A binder for this site on an ArsR family transcriptional regulator from Betaproteobacteria faces several kinds of chemistry at once. Two neighbouring aspartates and an arginine project from helices, while nearby loops present greasy side chains and exposed backbone. The binder here is a nanobody (VHH), which must fit its loops and framework against this mixed surface.

Target sequence: MSTASEAIITAGRRLQILTALSLRPQFRADPRNLRQELEVTGYAMTLTKLAVECAFLADLGLVDAPAEGLIRLTDDGLSVVRGLVKLPGIGTPEPGAL

Starting nanobody: EVQLVESGGGTVQPGGSLRLSCEVSGTTVSDSVMGWDRQAPGKQRELVATISRDGKAYYADSVKGRFAISRDKDKNTVYLEMNNLKPEDTAVYYCDVIYDDDDDDSRYQSWGQGTQVTVSS

Predicted structure:
């Protein structure tokens, strides 16, 4: 698998994390439940990998990811899911309504 | 129940300006994510502007620098100032809101009935 293909897959996973949070009440999820939801939608990963990706997203201000507790989508993260913000290393959502 | 009522649309010449208003009831504009969408004939509805609960605004590339979203908490109203209007801005404009419903712990999105903006010579 090429480096470009790995970057595309990683960018897609990050977008899916944000998308999954956007569909939950109050834009938040327990990490274990989030991991399970991601697995069901085809984005299986360990809790450790999820924590690494959420730390990356938190550095960008797109989620709040405390060491313990719920992961929460910020309004900036919602703007990425809705297609108004494009950032390096994060996939672009399909055109459409939110 | 949440209701949105848009107003301020009309017909203007290219280069003109309009300000759209959206009166909101059933939720508070600062406790919700507010936005403006538009739909031109034969096109998909597209989000053109949004304002987060902390007041940060985002815009579609096609309207950046020309449109400004704002809100007035006292009037519970959201605005879209549209400047330097172009024929491609012709559309029905809808206000939207994303909020949580306490009763079923679900996220909802609602739109108003829309207001027509026409940009033509």
């Amino acid at each position: 698998m090429s480096t470009a293909s790995e970057a595309i897959i990683t960018a897609g996973r990050r977008l899916q994390i944000l998308t999954a949070l956007s569909l939950r009440p109050q834009f938040r999820a327990d990490p274990r439940n989030l991991r399970q939801e991601l697995e069901v939608t085809g984005y299986a990963m360990t809790l450790t990998k999820l924590a690494v990706e959420c730390a990356f997203l938190a550095d960008l201000g797109l989620v709040d990811a405390p060491a313990e507790g719920l992961i929460r989508l910020t309004d900036d993260g919602l703007s990425v899911v809705r297609g108004l913000v494009k950032l390096p290393g994060i996939g672009t959502p399909e055109p459409g309504a939110l | 129940e949440v209701q949105l009522v848009e107003s301020g649309g009309g017909t203007v010449q290219p280069g003109g300006s309009l300000r759209l208003s959206c009166e909101v009831s059933g939720t508070t504009v600062s406790d919700s994510v507010m936005g403006w969408d538009r739909q031109a004939p034969g096109k998909q509805r597209e989000l053109v502007a949004t304002i987060s609960r902390d007041g940060k605004a985002y815009y579609a590339d096609s309207v950046k620098g020309r449109f400004a979203i704002s809100r007035d908490k006292d009037k519970n109203t959201v605005y879209l100032e549209m400047n330097n209007l172009k024929p491609e801005d012709t559309a029905v404009y809808y206000c939207d809101v994303i909020y949580d419903d306490d009763d079923d712990d679900s996220r909802y999105q609602s739109w108003g009935q829309g207001t027509q903006v026409t940009v033509s010579s």

Every structure and outcome here is computed rather than measured, with each effect judged by comparing predicted interfaces. Residues are numbered sequentially along each chain, not by an antibody scheme.

At the start, the nanobody's CDR2 loop faces target D75 and D76, and CDR1 meets target L78. CDR3 reaches target R82 and the stretch from S22 to F27, while framework residue L47 rests against target R82 and L84. Each candidate makes one or more swaps in the best design so far and is compared with it.

## Candidate 1: K56R

The CDR2 swap K56R performs on a par with the starting design in silico. Lysine forms a salt bridge with target D76, and arginine forms the same bridge. Either positive side chain appears to serve, and K56 stays.

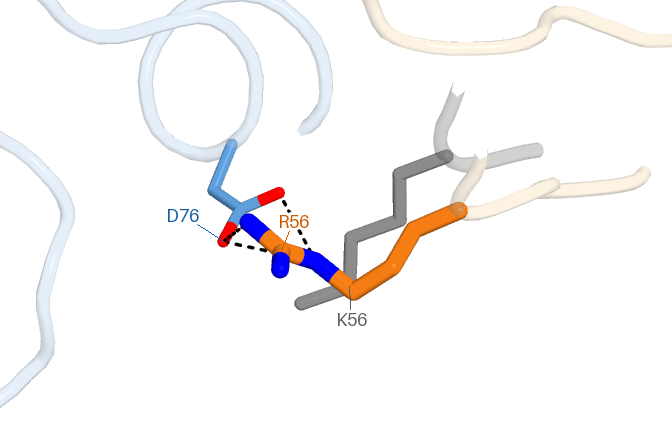
Close-up of K56R beside target D76, with the old side chain in gray, the new one in orange and the target residue in blue. Each close-up shows one of several predicted models, with close polar atoms joined by dashes; a bond that most other predictions lack is treated as absent in the text.

## Candidate 2: D54S

With D54S in CDR2, the candidate outperforms the starting design in silico by a wide margin. The binder's aspartate sits close to target D75, placing two negative charges together. Serine is small and neutral, and it hydrogen bonds to that same residue.

The neighbours adjust too. Binder S52 gains a hydrogen bond to target D75, and binder V33 and R53 settle against target F27, although R53 gives up its salt bridge and backbone hydrogen bond to D75. Replacing repulsion with hydrogen bonding probably outweighs those losses. D54S is carried forward.

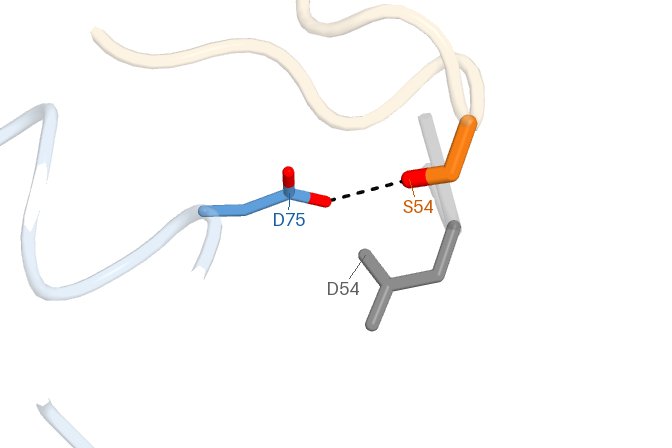
The D54S swap next to target D75.

## Candidate 3: A57T and R107Q

Pairing A57T in CDR2 with R107Q in CDR3 outperforms the best design so far in silico. Position 57 has no stable contact with the target before or after. At 107, arginine hydrogen bonds to the backbone of target S22 and lies against L23, R24 and P25. Glutamine lets go of P25, keeps the rest and adds a hydrogen bond to the backbone of target R24.

An amide can both donate and accept hydrogen bonds, which suits exposed backbone. That makes glutamine the likelier contributor, though this pair alone cannot prove it. Both swaps are kept.

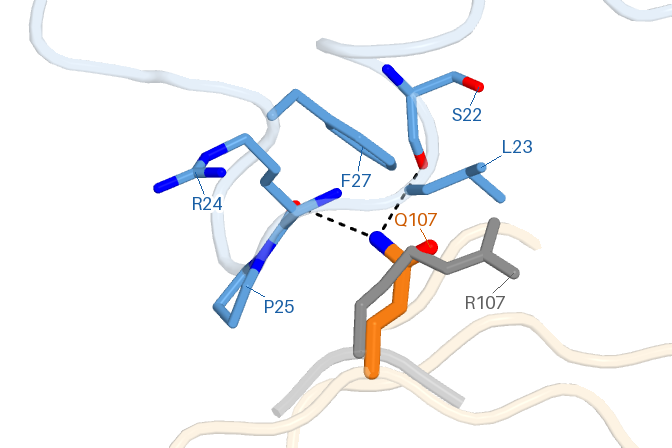
R107Q with target S22, L23, R24, P25 and F27.

## Candidate 4: D96L and D100Y

The CDR3 swaps D96L and D100Y together underperform severely in silico. Beforehand, binder D96 forms a salt bridge with target R82, while binder D100 touches target P25 and hydrogen bonds to the backbone of Q26. The variant cannot be placed reliably on the target, so its contacts are unknown. Leucine cannot pair with a charge and tyrosine is much bulkier than aspartate, so either could be responsible. Neither is kept.

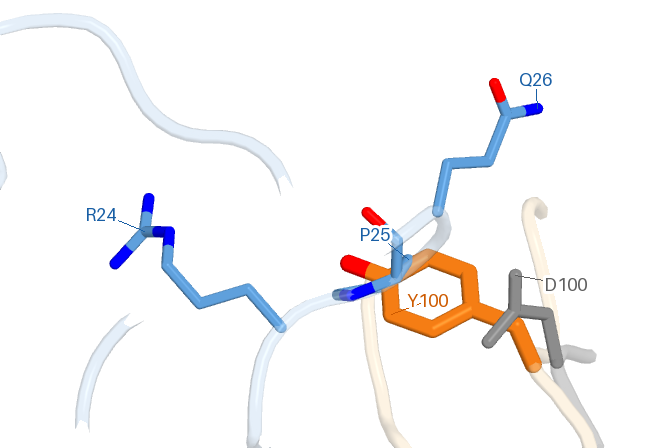
D100Y laid onto the earlier design's pose, near target R24, P25 and Q26.

## Candidate 5: D102P and S106K

Introducing D102P and S106K into CDR3 makes no clear difference in silico. Neither aspartate nor proline at 102 holds a contact with the target, and serine and lysine at 106 both only graze target P25. The tie fits their place on the margins of the interface, and the best design so far is unchanged.

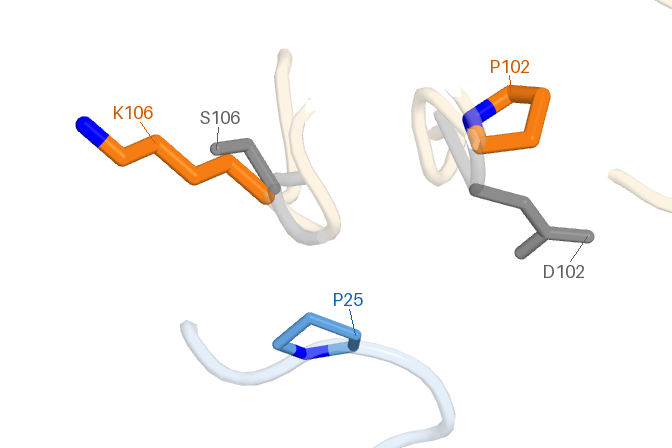
S106K and D102P, shown with target P25.

## Candidate 6: D102P, D104L and S106K

Combining D102P and S106K with a third CDR3 swap, D104L, gives a candidate that outperforms the best design so far in silico. Since the pair alone is neutral, D104L makes the difference, at least in their company.

Local contacts do not explain why: positions 102 and 104 still have no lasting partner, and K106 only brushes target P25. Elsewhere, binder Y58 gains contact with target V85. An indirect effect of loop shape or reduced negative charge is possible. All three swaps are carried forward.

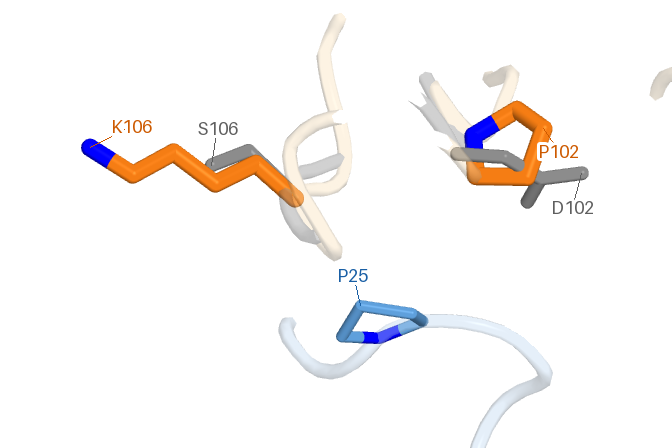
S106K and D102P in this candidate, with target P25.

## Candidate 7: Y58N and Q107R

Y58N in CDR2, together with the reversal Q107R in CDR3, underperforms heavily in silico. Binder Y58 spreads across target D75, D76, S79, L84 and V85, and hydrogen bonds to both the side chain and backbone of D76. The smaller asparagine hydrogen bonds to S79 and still touches L84 and V85, but loses both aspartates. Arginine at 107 loses the bond to the backbone of target R24.

Among other shifts, binder S54 loses its bond to target D75, while binder R53 regains its bonds to D75 but approaches the like charge of target R72. The cost cannot be assigned to one swap, and both are dropped.

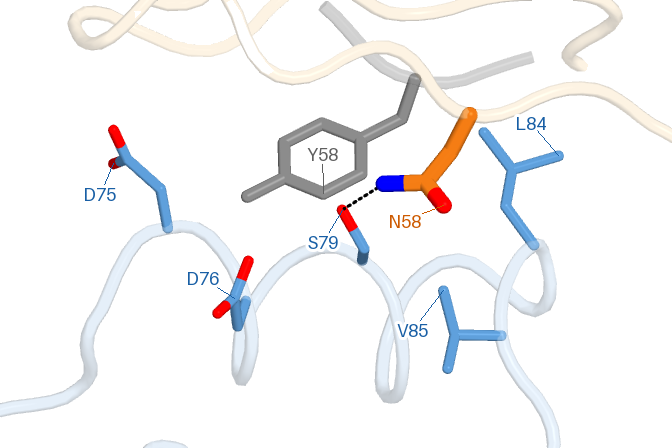
Y58N among target D75, D76, S79, L84 and V85.

## Candidate 8: S52D, K56R and D100H

This candidate carries S52D and K56R in CDR2 and D100H in CDR3, and it underperforms by a large margin in silico. The original residues bond to target D75, D76 and the backbone of Q26, respectively, but no dependable arrangement emerges for the variant.

K56R is neutral when tried alone in the starting design, so suspicion falls on the other two. S52D would put a negative charge beside target D75, and D100H may disturb the backbone bond. None is retained.

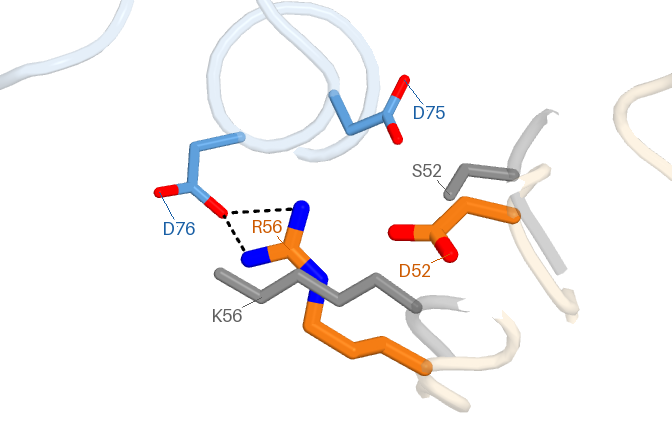
K56R and S52D with target D75 and D76.

## Candidate 9: V33T, Y58K and Q107L

One swap in each CDR, V33T, Y58K and Q107L, yields a design that greatly underperforms in silico. Its position on the target is too uncertain to read contacts from, but each swap has a plausible cost. Threonine adds polarity where valine meets target F27 and L78. Lysine lacks the broad ring that covers the patch around target D76 and S79, and leucine's side chain cannot hydrogen bond to the backbone of target S22 or R24. All three are discarded.

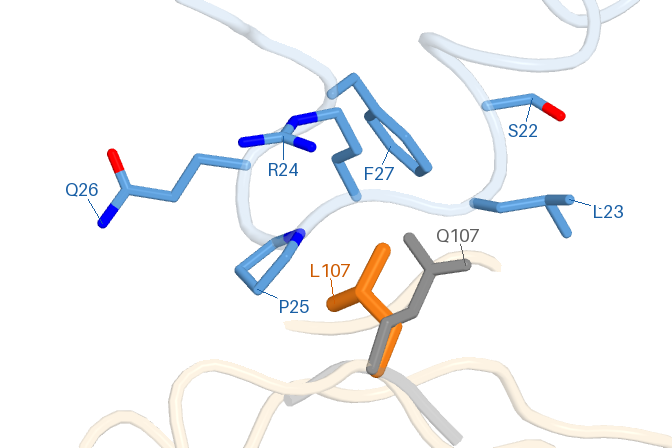
Q107L laid onto the earlier design's pose, beside target residues S22 to F27.

## Candidate 10: Q107R

On its own, Q107R underperforms the best design so far in silico. Arginine keeps the hydrogen bond to the backbone of target S22 and adds contact with F27, but loses the bond to the backbone of R24. Binder T50 also loses a hydrogen bond to target R82, and binder R53 leaves target F27.

This single swap supports the reading of candidate 3: the shorter, neutral amide seems to match this backbone better. Q107 stays.

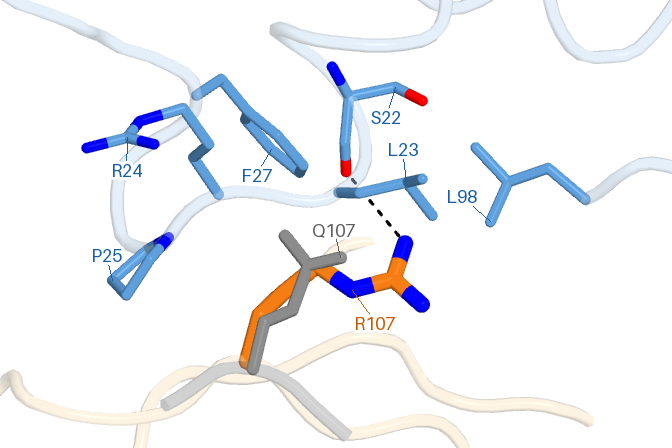
Q107R with target S22, L23, R24, P25, F27 and L98.

## Candidate 11: Y58W

The CDR2 swap Y58W underperforms in silico. Tryptophan still lies against target D75, D76, S79 and L84, but both hydrogen bonds to D76 disappear, as does the contact with V85. A larger aromatic surface apparently cannot replace tyrosine's combination of shape and hydroxyl group, so Y58 remains.

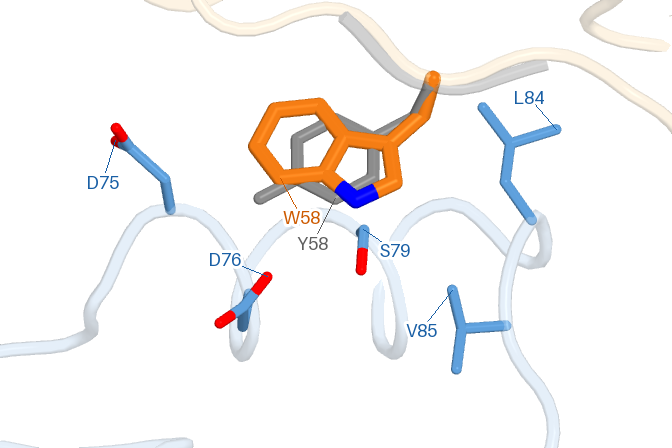
Y58W against target D75, D76, S79, L84 and V85.

## Candidate 12: S52N, R53P and Y58F

With S52N, R53P and Y58F all in CDR2, the design underperforms sharply in silico. Asparagine preserves serine's hydrogen bond to target D75, but proline loses arginine's contact with target F27. Phenylalanine, lacking the hydroxyl, makes no hydrogen bonds to target D76 and no longer reaches L84 or V85.

Binder T50, I98 and Q107 each lose an interaction too, which suggests that the disturbance spreads across the interface. No single swap can be blamed, and none is adopted.

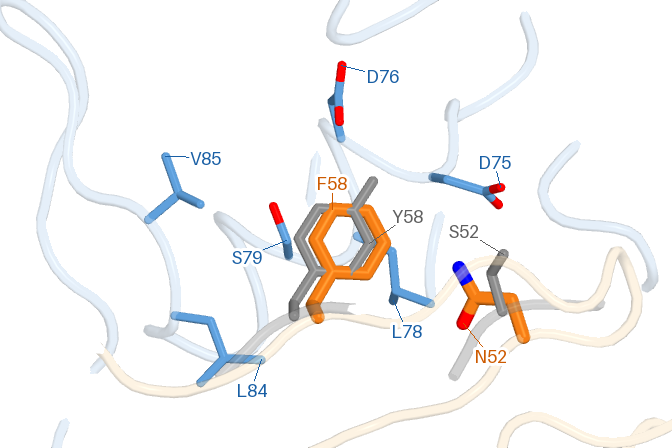
Y58F and S52N with target D75, D76, L78, S79, L84 and V85.

## Candidate 13: I98V

I98V, a single swap in CDR3, strongly underperforms in silico. Isoleucine sits firmly against target F27 and R82, whereas valine only skims F27, L78 and R82. The two side chains differ by just one carbon, so this position probably depends on having enough reach to fill the space. A chemically conservative swap can still be costly, and I98 is retained.

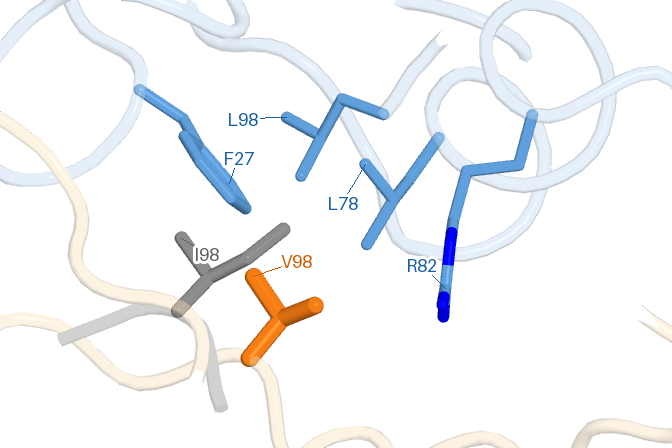
I98V amid target F27, L78, R82 and L98.

## Candidate 14: S54W, Y58F and Q109R

The combination of S54W and Y58F in CDR2 with Q109R in CDR3 underperforms badly in silico. The prediction settles on no trustworthy placement, so only the old contacts offer clues. The first two swaps remove hydroxyls from residues that hydrogen bond to target D75 and D76. The third puts a positive charge where glutamine lightly touches target R82 and L98. Any of these could contribute, and the set is rejected.

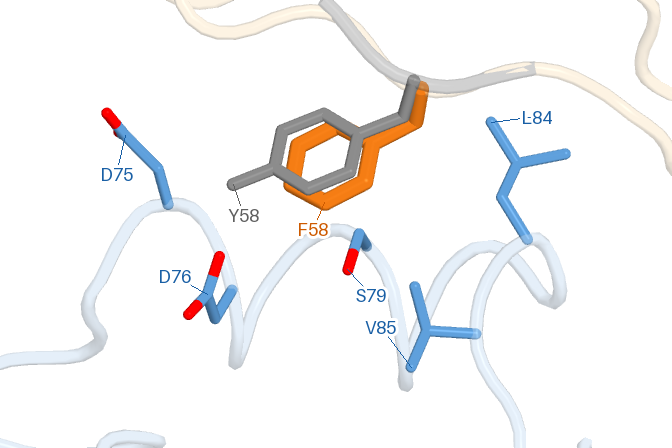
Y58F laid onto the earlier design's pose, with target D75, D76, S79, L84 and V85.

## Candidate 15: R53L and D105E

Joining R53L in CDR2 to D105E in CDR3 produces a candidate that underperforms by a long way in silico. Arginine rests against target F27, while leucine makes only glancing contact with F27 and D75. Either acid at 105 just grazes target P25. Binder Q107 also shifts, losing its bond to target S22 while gaining a backbone-to-backbone bond with L23 and contact with F27.

Losing arginine's reach and charge is a plausible cause, but neither swap is tested alone. Both are set aside.

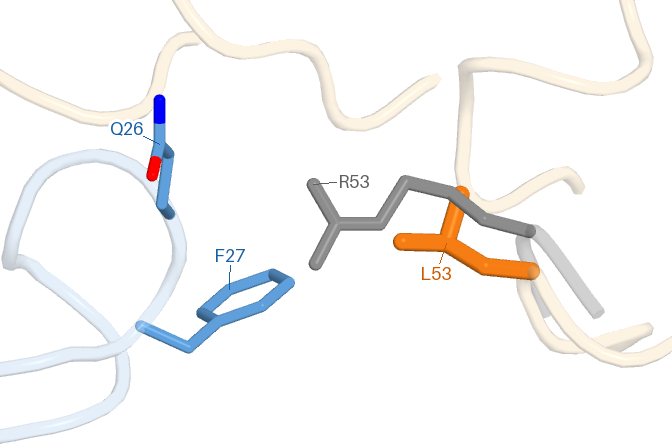
R53L near target Q26 and F27.

## Candidate 16: D96E and D105G

D96E and D105G, both in CDR3, roughly match the best design so far in silico. Glutamate keeps aspartate's salt bridge with target R82, although binder T50 loses its hydrogen bond to that arginine. Position 105 remains in faint contact with target P25. Position 96 seems to tolerate either acid, but with no gain, neither swap is kept.

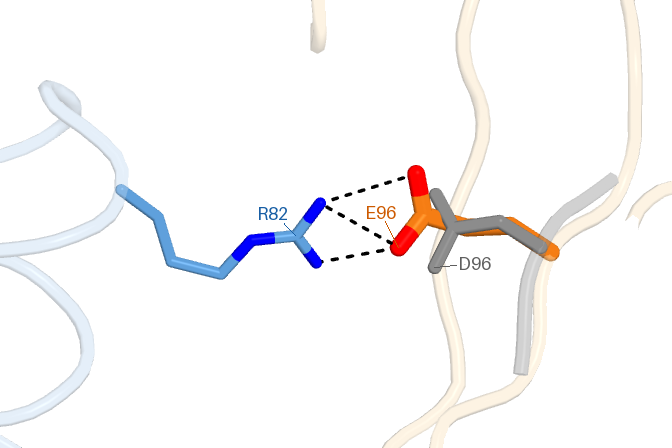
D96E beside target R82.

## What this target wants

The best design overall is candidate 6, which far outperforms the starting nanobody in silico and has a confidently predicted interface. It carries D54S, A57T, D102P, D104L, S106K and R107Q.

Final nanobody: EVQLVESGGGTVQPGGSLRLSCEVSGTTVSDSVMGWDRQAPGKQRELVATISRSGKTYYADSVKGRFAISRDKDKNTVYLEMNNLKPEDTAVYYCDVIYDDPDLDKQYQSWGQGTQVTVSS

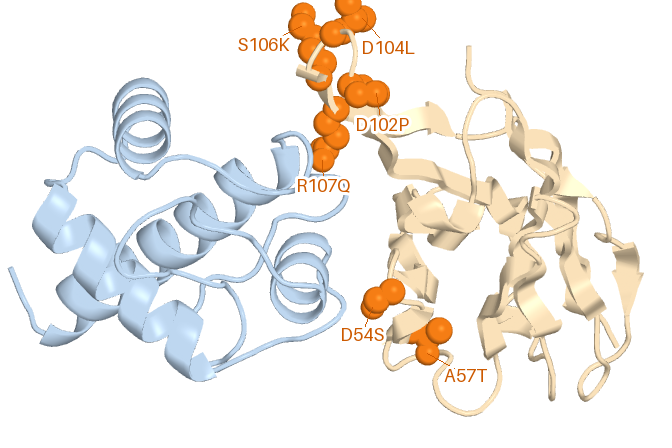
The whole final complex, with the target in pale blue, the binder in pale orange and the side chains that differ from the start as orange spheres.

Opposite target D75, the predictions favor small, neutral hydrogen bonders, as in binder S52 and S54. Opposite target D76, they accept lysine or arginine at 56 and favor tyrosine at 58, which combines hydrogen bonds with broad packing. Around target F27, L78, R82 and L84, the modelled interface rests on binder V33, L47, T50, R53 and especially I98, with an acid at 96 to pair with the target's arginine.

Along the target backbone from S22 to Q26, the favored design uses glutamine at 107 and aspartate at 100. A less acidic stretch from binder 102 to 106, including leucine at 104, is also favored, for reasons the contacts leave open.

The predictions argue against a negative charge beside target D75, a shorter side chain at 98, arginine at 107 and tryptophan at 58. Every other replacement tried at 58 also belongs to an underperforming candidate, though always alongside other swaps, so tyrosine is the best-supported choice there.